# Two Helices and a Loop against a DUF2384 Domain

Target, a DUF2384 domain-containing protein (possibly one domain of a longer chain): MSWEDLDDPTPPDVRGTAQQREDLAKLCLRVFGTEEGKKLLQWLQDMYVNVPIAVPGTDSSHAYYAEGCRNVVRDIMARINQARNL
Starting binder, a 91-residue minibinder: MSLLSLSLDSDDDKAAVRALFSALERAKEKMKKARESPAKSGSSDDVEKAAAEAQQVLRAVLNFLSRKAAKRQRRRRERERERDRDRDRDR

The two are predicted to dock like this:
């Protein structure tokens, strides 16, 4: 086992994640930037982002699940926006 | 849909993305049906199931793309490691 194989002794958890996130953001932009992808993403926004989630008196599982869907959609939108700014 | 404009490595990757988008379209249609036909048993459950399916497919798309990004990073690092090994980095 050779110590010369240590190209980067820095703990690169954040650095490797940043490169992976950039590549992911670019892929999200390309996939959801098609006409079909835009329509699907718009539908998801209309279903989960533009609709009230919390309804008084309803069980908490519906509100929790709907909020989870909203967070995923917003995450995708943020990644697409990040890729456009690169 | 023109998947040729995507920087995907293989026809298998293009087919996987197309399949995931088709699954998302089916989840959308199930949601639309569940909202239009409250006469079906458990109509609130049908809407929730369709929404869960859509979320699951959407996470699968993100997971697939994340794996592609990680694979590209590993290949990139392997090529850099080979070039660095050939170079005199012990100067």
């Amino acid at each position: 086992m050779s110590w010369e194989d240590l190209d980067d002794p820095t703990p690169p958890d954040v650095r490797g994640t940043a490169q992976q996130r950039e590549d992911l953001a670019k892929l999200c932009l390309r996939v959801f930037g098609t006409e079909e992808g835009k329509k699907l993403l718009q539908w998801l926004q209309d279903m989960y982002v533009n609709v009230p989630i919390a309804v008084p008196g309803t069980d908490s599982s519906h509100a929790y699940y709907a909020e989870g869907c909203r967070n995923v959609v917003r995450d995708i939108m943020a990644r697409i926006n990040q890729a456009r700014n690169l | 849909m023109s998947l040729l404009s995507l920087s995907l490595d293989s026809d298998d990757d293009k087919a996987a993305v197309r399949a995931l988008f088709s699954a998302l379209e089916r989840a959308k249609e199930k949601m639309k049906k569940a909202r239009e036909s409250p006469a079906k048993s458990g109509s609130s459950d049908d809407v929730e199931k369709a929404a869960a399916e859509a979320q699951q497919v959407l996470r699968a798309v993100l997971n697939f793309l994340s794996r592609k990004a990680a694979k590209r990073q590993r290949r990139r690092r392997e090529r850099e490691r080979e070039r660095d090994r050939d170079r005199d980095r012990d100067r």

The site on the target is mostly helical, running from Gly16 to Ile76, with Asp13 and Thr34 contributed by loops. Its core is greasy: Leu24, Leu27, Val31, Leu40, Leu44, Val72 and Ile76, with aromatic Trp43 and Tyr65 nearby. Charged residues such as Asp23, Arg30 and Glu36 lie among them. The binder meets this surface with an N-terminal loop and two helices.

Structures and outcomes alike are computed, and no experiment has confirmed them. Each trial is compared with the working design, which changes only when a trial improves on it.

## 1. E48N and L58K

Both substitutions sit on the binder's helix 2. Glu48 lies at the edge, lightly touching the target's His62 and Tyr65, while Leu58 is buried against Leu44, Val72 and Ile76. Predicted affinity falls, and the working design stays as it was. Neither new side chain is placed reliably. A likely reason is that lysine brings a charge into an aliphatic pocket, though the pair leaves the share of each substitution open.

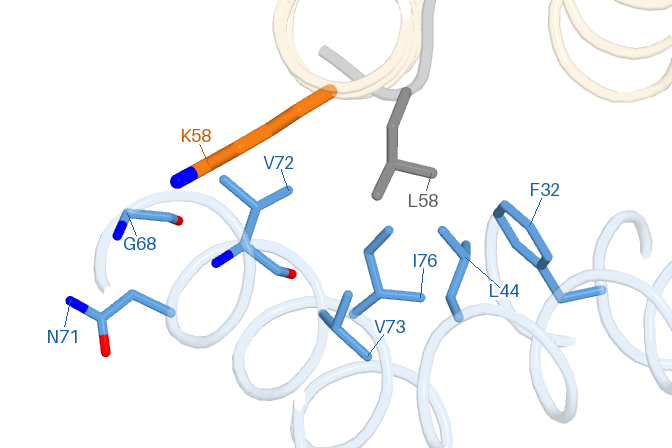
L58K laid onto the earlier pose, with the old side chain in gray, the new one in orange and target residues including Leu44, Val72 and Ile76 in blue. Only one of the repeated predictions is pictured each time, with dashes for its possible hydrogen bonds; a bond that most other predictions lack is treated as absent in the text.

## 2. V17N and E48D

Val17, on helix 1, makes slight contact with the target's Val31. Glu48 again borders His62 and Tyr65. The double substitution is predicted to weaken binding, so it is not carried forward. The model gives no dependable position for either residue. Asparagine is a poorer partner than valine for an apolar neighbor, which may contribute, but the two effects cannot be separated.

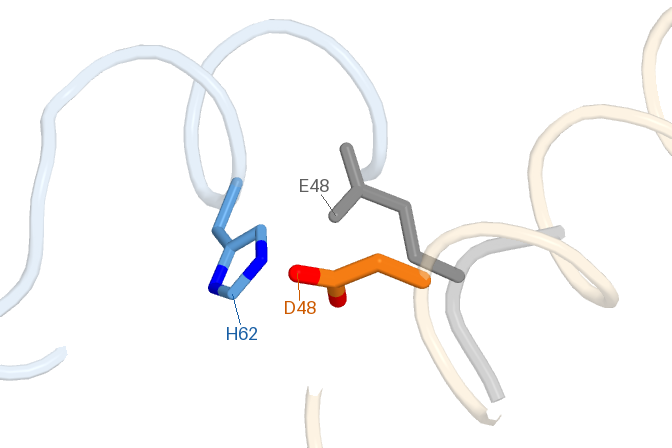
E48D laid onto the earlier pose, beside the target's His62.

## 3. Q73R

Gln73, near the end of helix 2, uses its side chain to hydrogen-bond the backbone of the target's Gly16 and also bonds with Gln19. With arginine here, computed binding goes down, and the working design is kept. Arg73 has no trustworthy placement. Plausibly the longer, charged side chain cannot reproduce glutamine's hydrogen bonds.

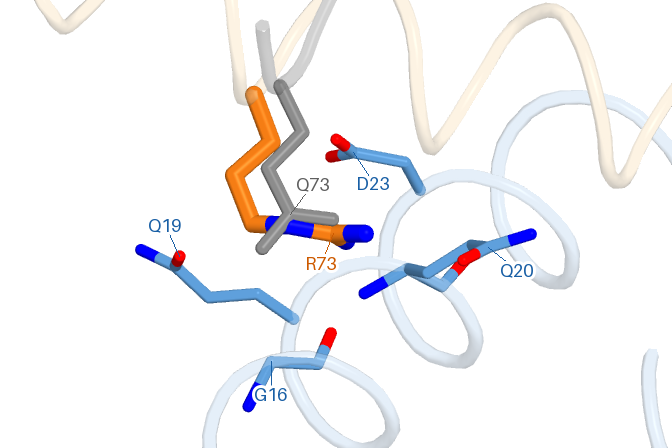
Q73R laid onto the earlier pose, with the target's Gly16, Gln19, Gln20 and Asp23.

## 4. E25Q and K68V

Glu25, on helix 1, packs on the target's Leu40 but lies close to Glu36, a residue of the same charge. Lys68, on helix 2, only grazes Leu27. Together the substitutions are predicted to strengthen binding greatly, and both enter the working design. Gln25 keeps a light contact with Leu40, and Val68 now packs on Leu27. In the binder's loop, Met1 gains a backbone pairing with Glu35, and Leu3 packs on Glu36 and hydrogen-bonds to it through its own backbone. Removing a like-charge clash and adding an apolar contact both fit the gain, but the trial does not divide the credit.

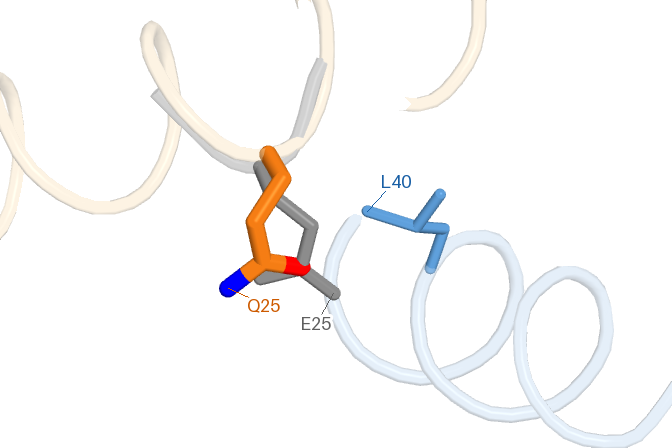
E25Q beside the target's Leu40, with the old binder laid onto the new pose.

## 5. A52M and L62D

Ala52 packs on the target's Tyr65, and Leu62, also on helix 2, packs on Leu24. Predicted affinity falls sharply, and the working design stands. Neither replacement settles into a reliable position. Aspartate's charge is probably ill suited to leucine's apolar surroundings; whether methionine also does harm is unresolved.

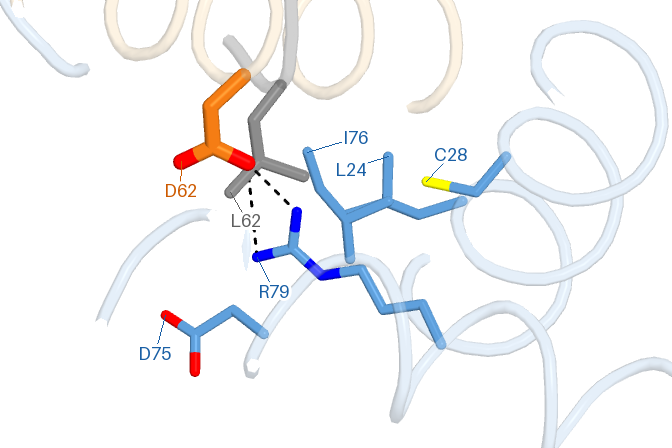
L62D near the target's Leu24, Cys28, Asp75, Ile76 and Arg79.

## 6. Q73R

The substitution of trial 3 returns in the new working design, where Gln73 packs on the target's Gln20 instead of hydrogen-bonding to Gly16 and Gln19. Arginine is now predicted to weaken binding by a large margin, and glutamine stays. Once more Arg73 cannot be placed with confidence. Its greater length and charge may suit this spot poorly, but the contacts do not explain why the loss is larger than before.

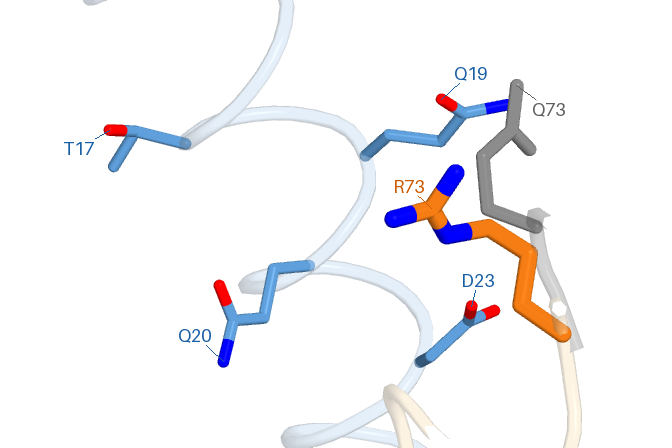
Q73R with the target's Thr17, Gln19, Gln20 and Asp23.

## 7. L65M and R76H

Leu65 packs on the target's Leu27, Cys28 and Val31. Further along helix 2, Arg76 forms a salt bridge with Asp23 and packs on Gln19. Computed binding goes down steeply with both replaced, so neither is kept. No firm contacts can be read for the new residues. Histidine is shorter than arginine and often uncharged, so a weakened salt bridge is a reasonable suspicion, but L65M may matter as well.

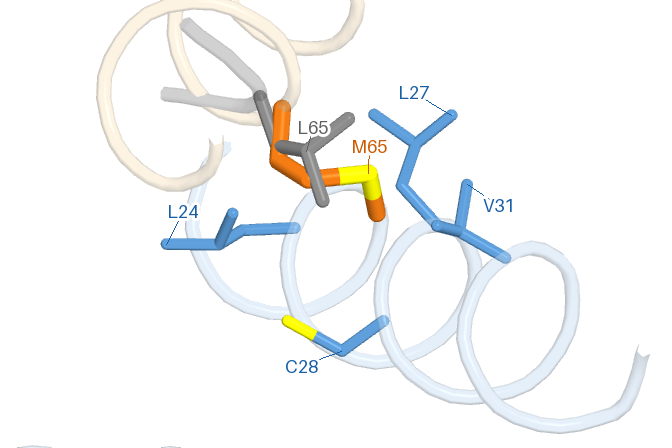
L65M laid onto the earlier pose, among the target's Leu24, Leu27, Cys28 and Val31.

## 8. L58Y

Leu58 now touches Val73 as well as Leu44, Val72 and Ile76 on the target. This time it is replaced alone, by tyrosine. The predicted loss of affinity is large, and leucine remains. Tyr58 finds no well-defined place. Tyrosine is bulkier than leucine and carries a polar hydroxyl, either of which could be unwelcome among these aliphatic side chains.

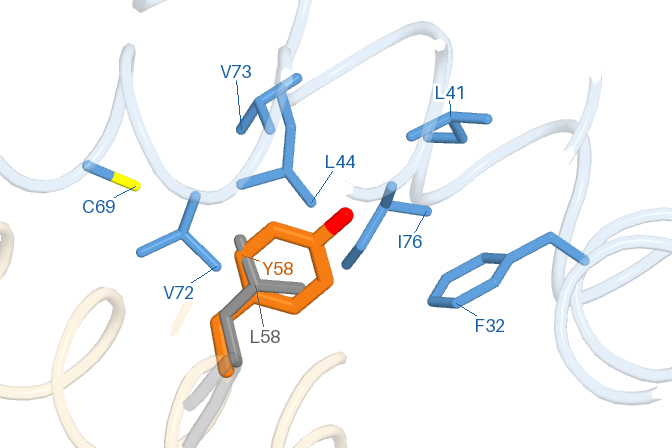
L58Y laid onto the earlier pose, with target residues including Leu44, Val72, Val73 and Ile76.

## 9. L3Y

Leu3, in the binder's loop, packs on the target's Glu36 and hydrogen-bonds to it through its backbone. Tyrosine at this position is predicted to weaken binding, and the working design is unchanged. Tyr3 makes only a passing contact with Arg30. Met1 loses its backbone pairing with Glu35, and Leu6 no longer packs on Arg30 and Val31. The larger side chain may disturb how the loop settles.

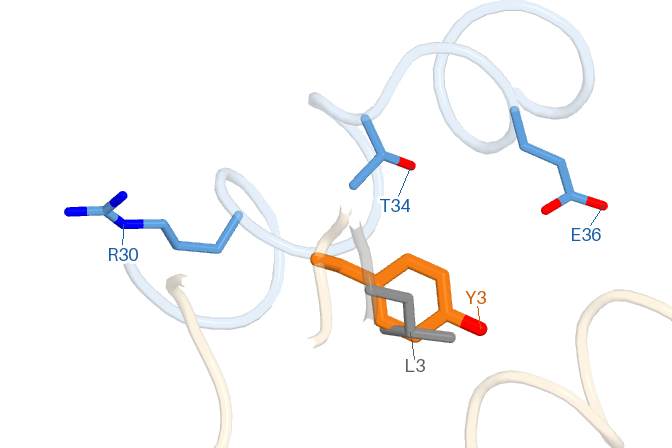
L3Y near the target's Arg30, Thr34 and Glu36.

## 10. L3E

The same leucine, with the same contacts to Glu36, is now exchanged for glutamate. Here too predicted affinity falls, and Leu3 stays. Glu3 holds no lasting contact with the target. The pairing of Met1 with Glu35 and the packing of Leu6 are lost again, while the binder's Ser7 gains contact with Arg30. Repulsion between Glu3 and the target's nearby acids, Glu35 and Glu36, is a likely factor.

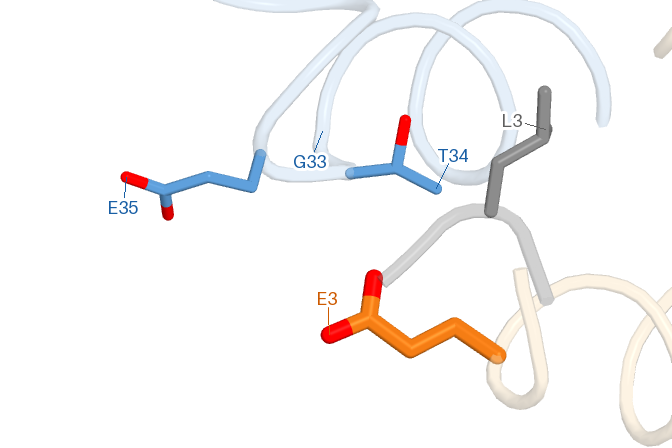
L3E near the target's Gly33, Thr34 and Glu35, with the old binder laid onto the new pose.

## 11. M1Y and R26Y

Met1 pairs backbone to backbone with the target's Glu35, and Arg26, on helix 1, lightly touches Trp3. Changing both to tyrosine sends computed binding down by a wide margin, so the working design is retained. Neither tyrosine has a position worth interpreting. The contacts offer no clear reason, particularly as the Met1 pairing does not involve its side chain.

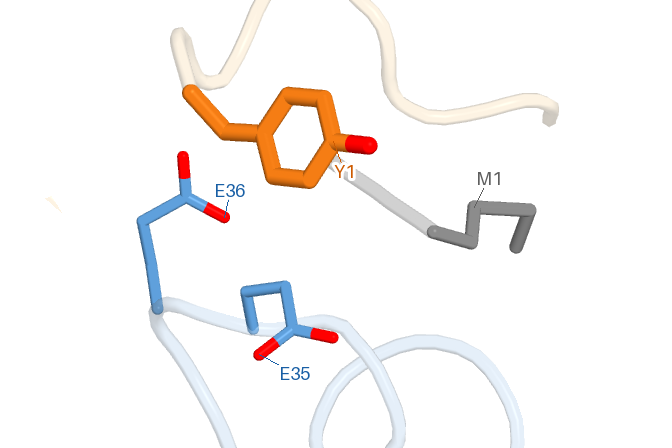
M1Y laid onto the earlier pose, beside the target's Glu35 and Glu36.

## 12. L6M and F64L

Leu6, in the loop, packs on the target's Arg30, Val31 and Thr34. Phe64, on helix 2, packs on the target's own Leu6. The pair is predicted to weaken binding strongly, and both original residues stay. The replacements cannot be located reliably. All four side chains are apolar, so polarity is not the issue; the smaller surface of leucine at position 64 may be part of it.

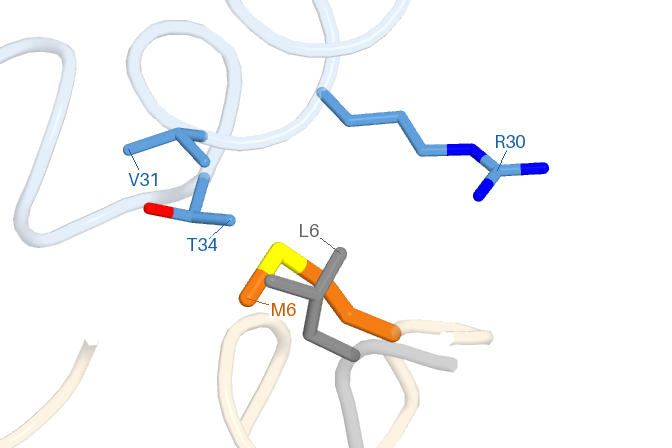
L6M with the target's Arg30, Val31 and Thr34.

## 13. Q55L

Gln55 packs on the target's Gly68 and Cys69 from the middle of helix 2. With leucine in its place, predicted affinity rises clearly, and the substitution joins the working design. Leu55 keeps both contacts and adds Tyr65. Nearby, Leu58 gains Cys69 but gives up Ile76, and Leu62 moves from Leu24 to Val72 and Ile76. The backbone hydrogen bond from Leu3 to Glu36 disappears. An apolar side chain probably suits this patch better than an amide.

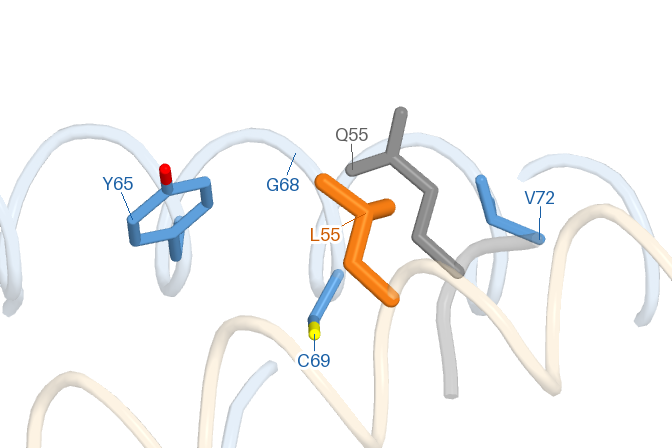
Q55L with the target's Tyr65, Gly68, Cys69 and Val72.

## 14. F21L and R77E

Phe21, on helix 1, spans the target's Val31, Phe32, Glu36, Gly37 and Leu40. Arg77, near the end of helix 2, forms a salt bridge with Asp13. Computed binding drops heavily, and neither substitution is adopted. Leu21 retains only Val31, and Glu77 has no stable partner. The Met1 pairing and the packing of Arg76 on Gln19 also go. Lost aromatic surface and a reversed charge facing Asp13 are both plausible causes.

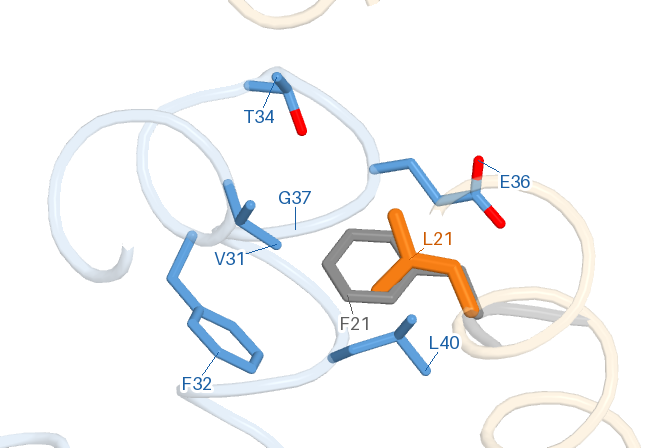
F21L with target residues including Val31, Phe32, Glu36, Gly37 and Leu40.

## 15. M31E and R72E

Met31, on helix 1, packs on the target's Trp43 and Met47, while Arg72, on helix 2, packs on Leu27. The two glutamates are predicted to weaken binding, and the working design holds. The binder shifts: Glu72 forms a salt bridge with Arg30, but Glu31 merely brushes His62. Contacts from Met1, Leu6 and Val17 are lost, though Phe21 gains Leu44 and Leu24 gains Trp43. Perhaps the new salt bridge does not repay the lost packing.

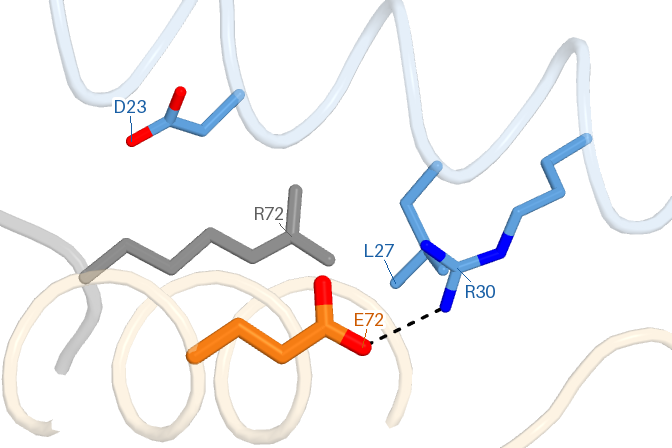
R72E with the target's Asp23, Leu27 and Arg30.

## 16. A54E

Ala54, on helix 2, sits lightly against the target's Tyr48 and Cys69. Glutamate here is predicted to weaken binding severely, so alanine stays. The model now docks the binder differently, with Glu54 close to the like-charged Asp75. That repulsion, together with the added bulk, may disfavor the original arrangement.

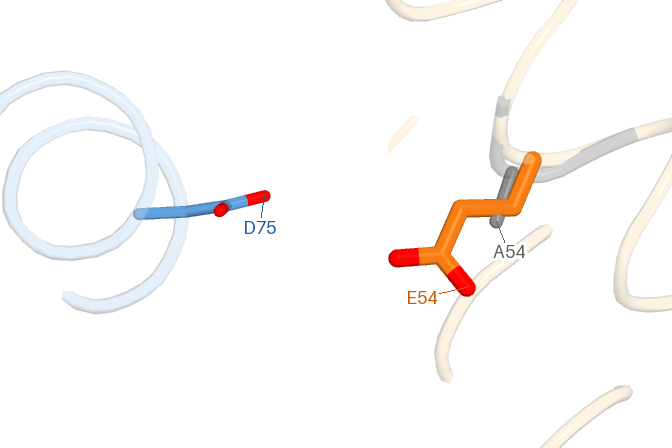
A54E near the target's Asp75, with the old binder laid onto the new pose.

## The final design

The best design overall is the one reached in trial 13, carrying E25Q, K68V and Q55L. Its predicted affinity is far above that of the starting binder.

Final binder: MSLLSLSLDSDDDKAAVRALFSALQRAKEKMKKARESPAKSGSSDDVEKAAAEALQVLRAVLNFLSRVAAKRQRRRRERERERDRDRDRDR

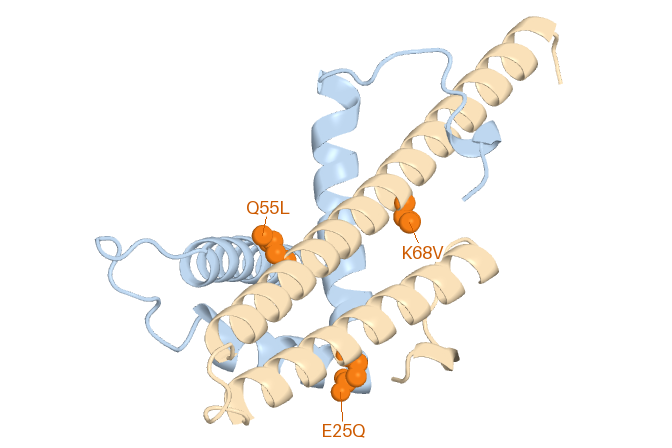
The whole complex, with the target in pale blue, the binder in pale orange, and the side chains at positions 25, 55 and 68 as orange spheres.

## What this target wants from a binder

The predictions favor a greasy center on helix 2. Position 58 calls for leucine: tyrosine alone is costly, and lysine fails in a pair. Position 55 also prefers leucine, against Tyr65, Gly68 and Cys69. Leu62 and Leu65 extend this surface, though their replacements were tested only in pairs. Alanine suits position 54, where glutamate fares badly.

On helix 1, Phe21 and Met31 offer broad apolar contact, and losing either coincides with weaker predicted binding, again in paired trials. In the loop, leucine at position 3 outperforms both tyrosine and glutamate.

At the rim, polarity should match the neighbor. Gln73 is preferred to arginine in both backgrounds tested. Arg76 and Arg77 face Asp23 and Asp13, so keeping their positive charge is sensible, if not separately proven. The gain from E25Q with K68V is consistent with avoiding acids near Glu36 and placing an apolar side chain over Leu27. What to avoid, above all, is charge within the apolar center and acid beside the target's own acids.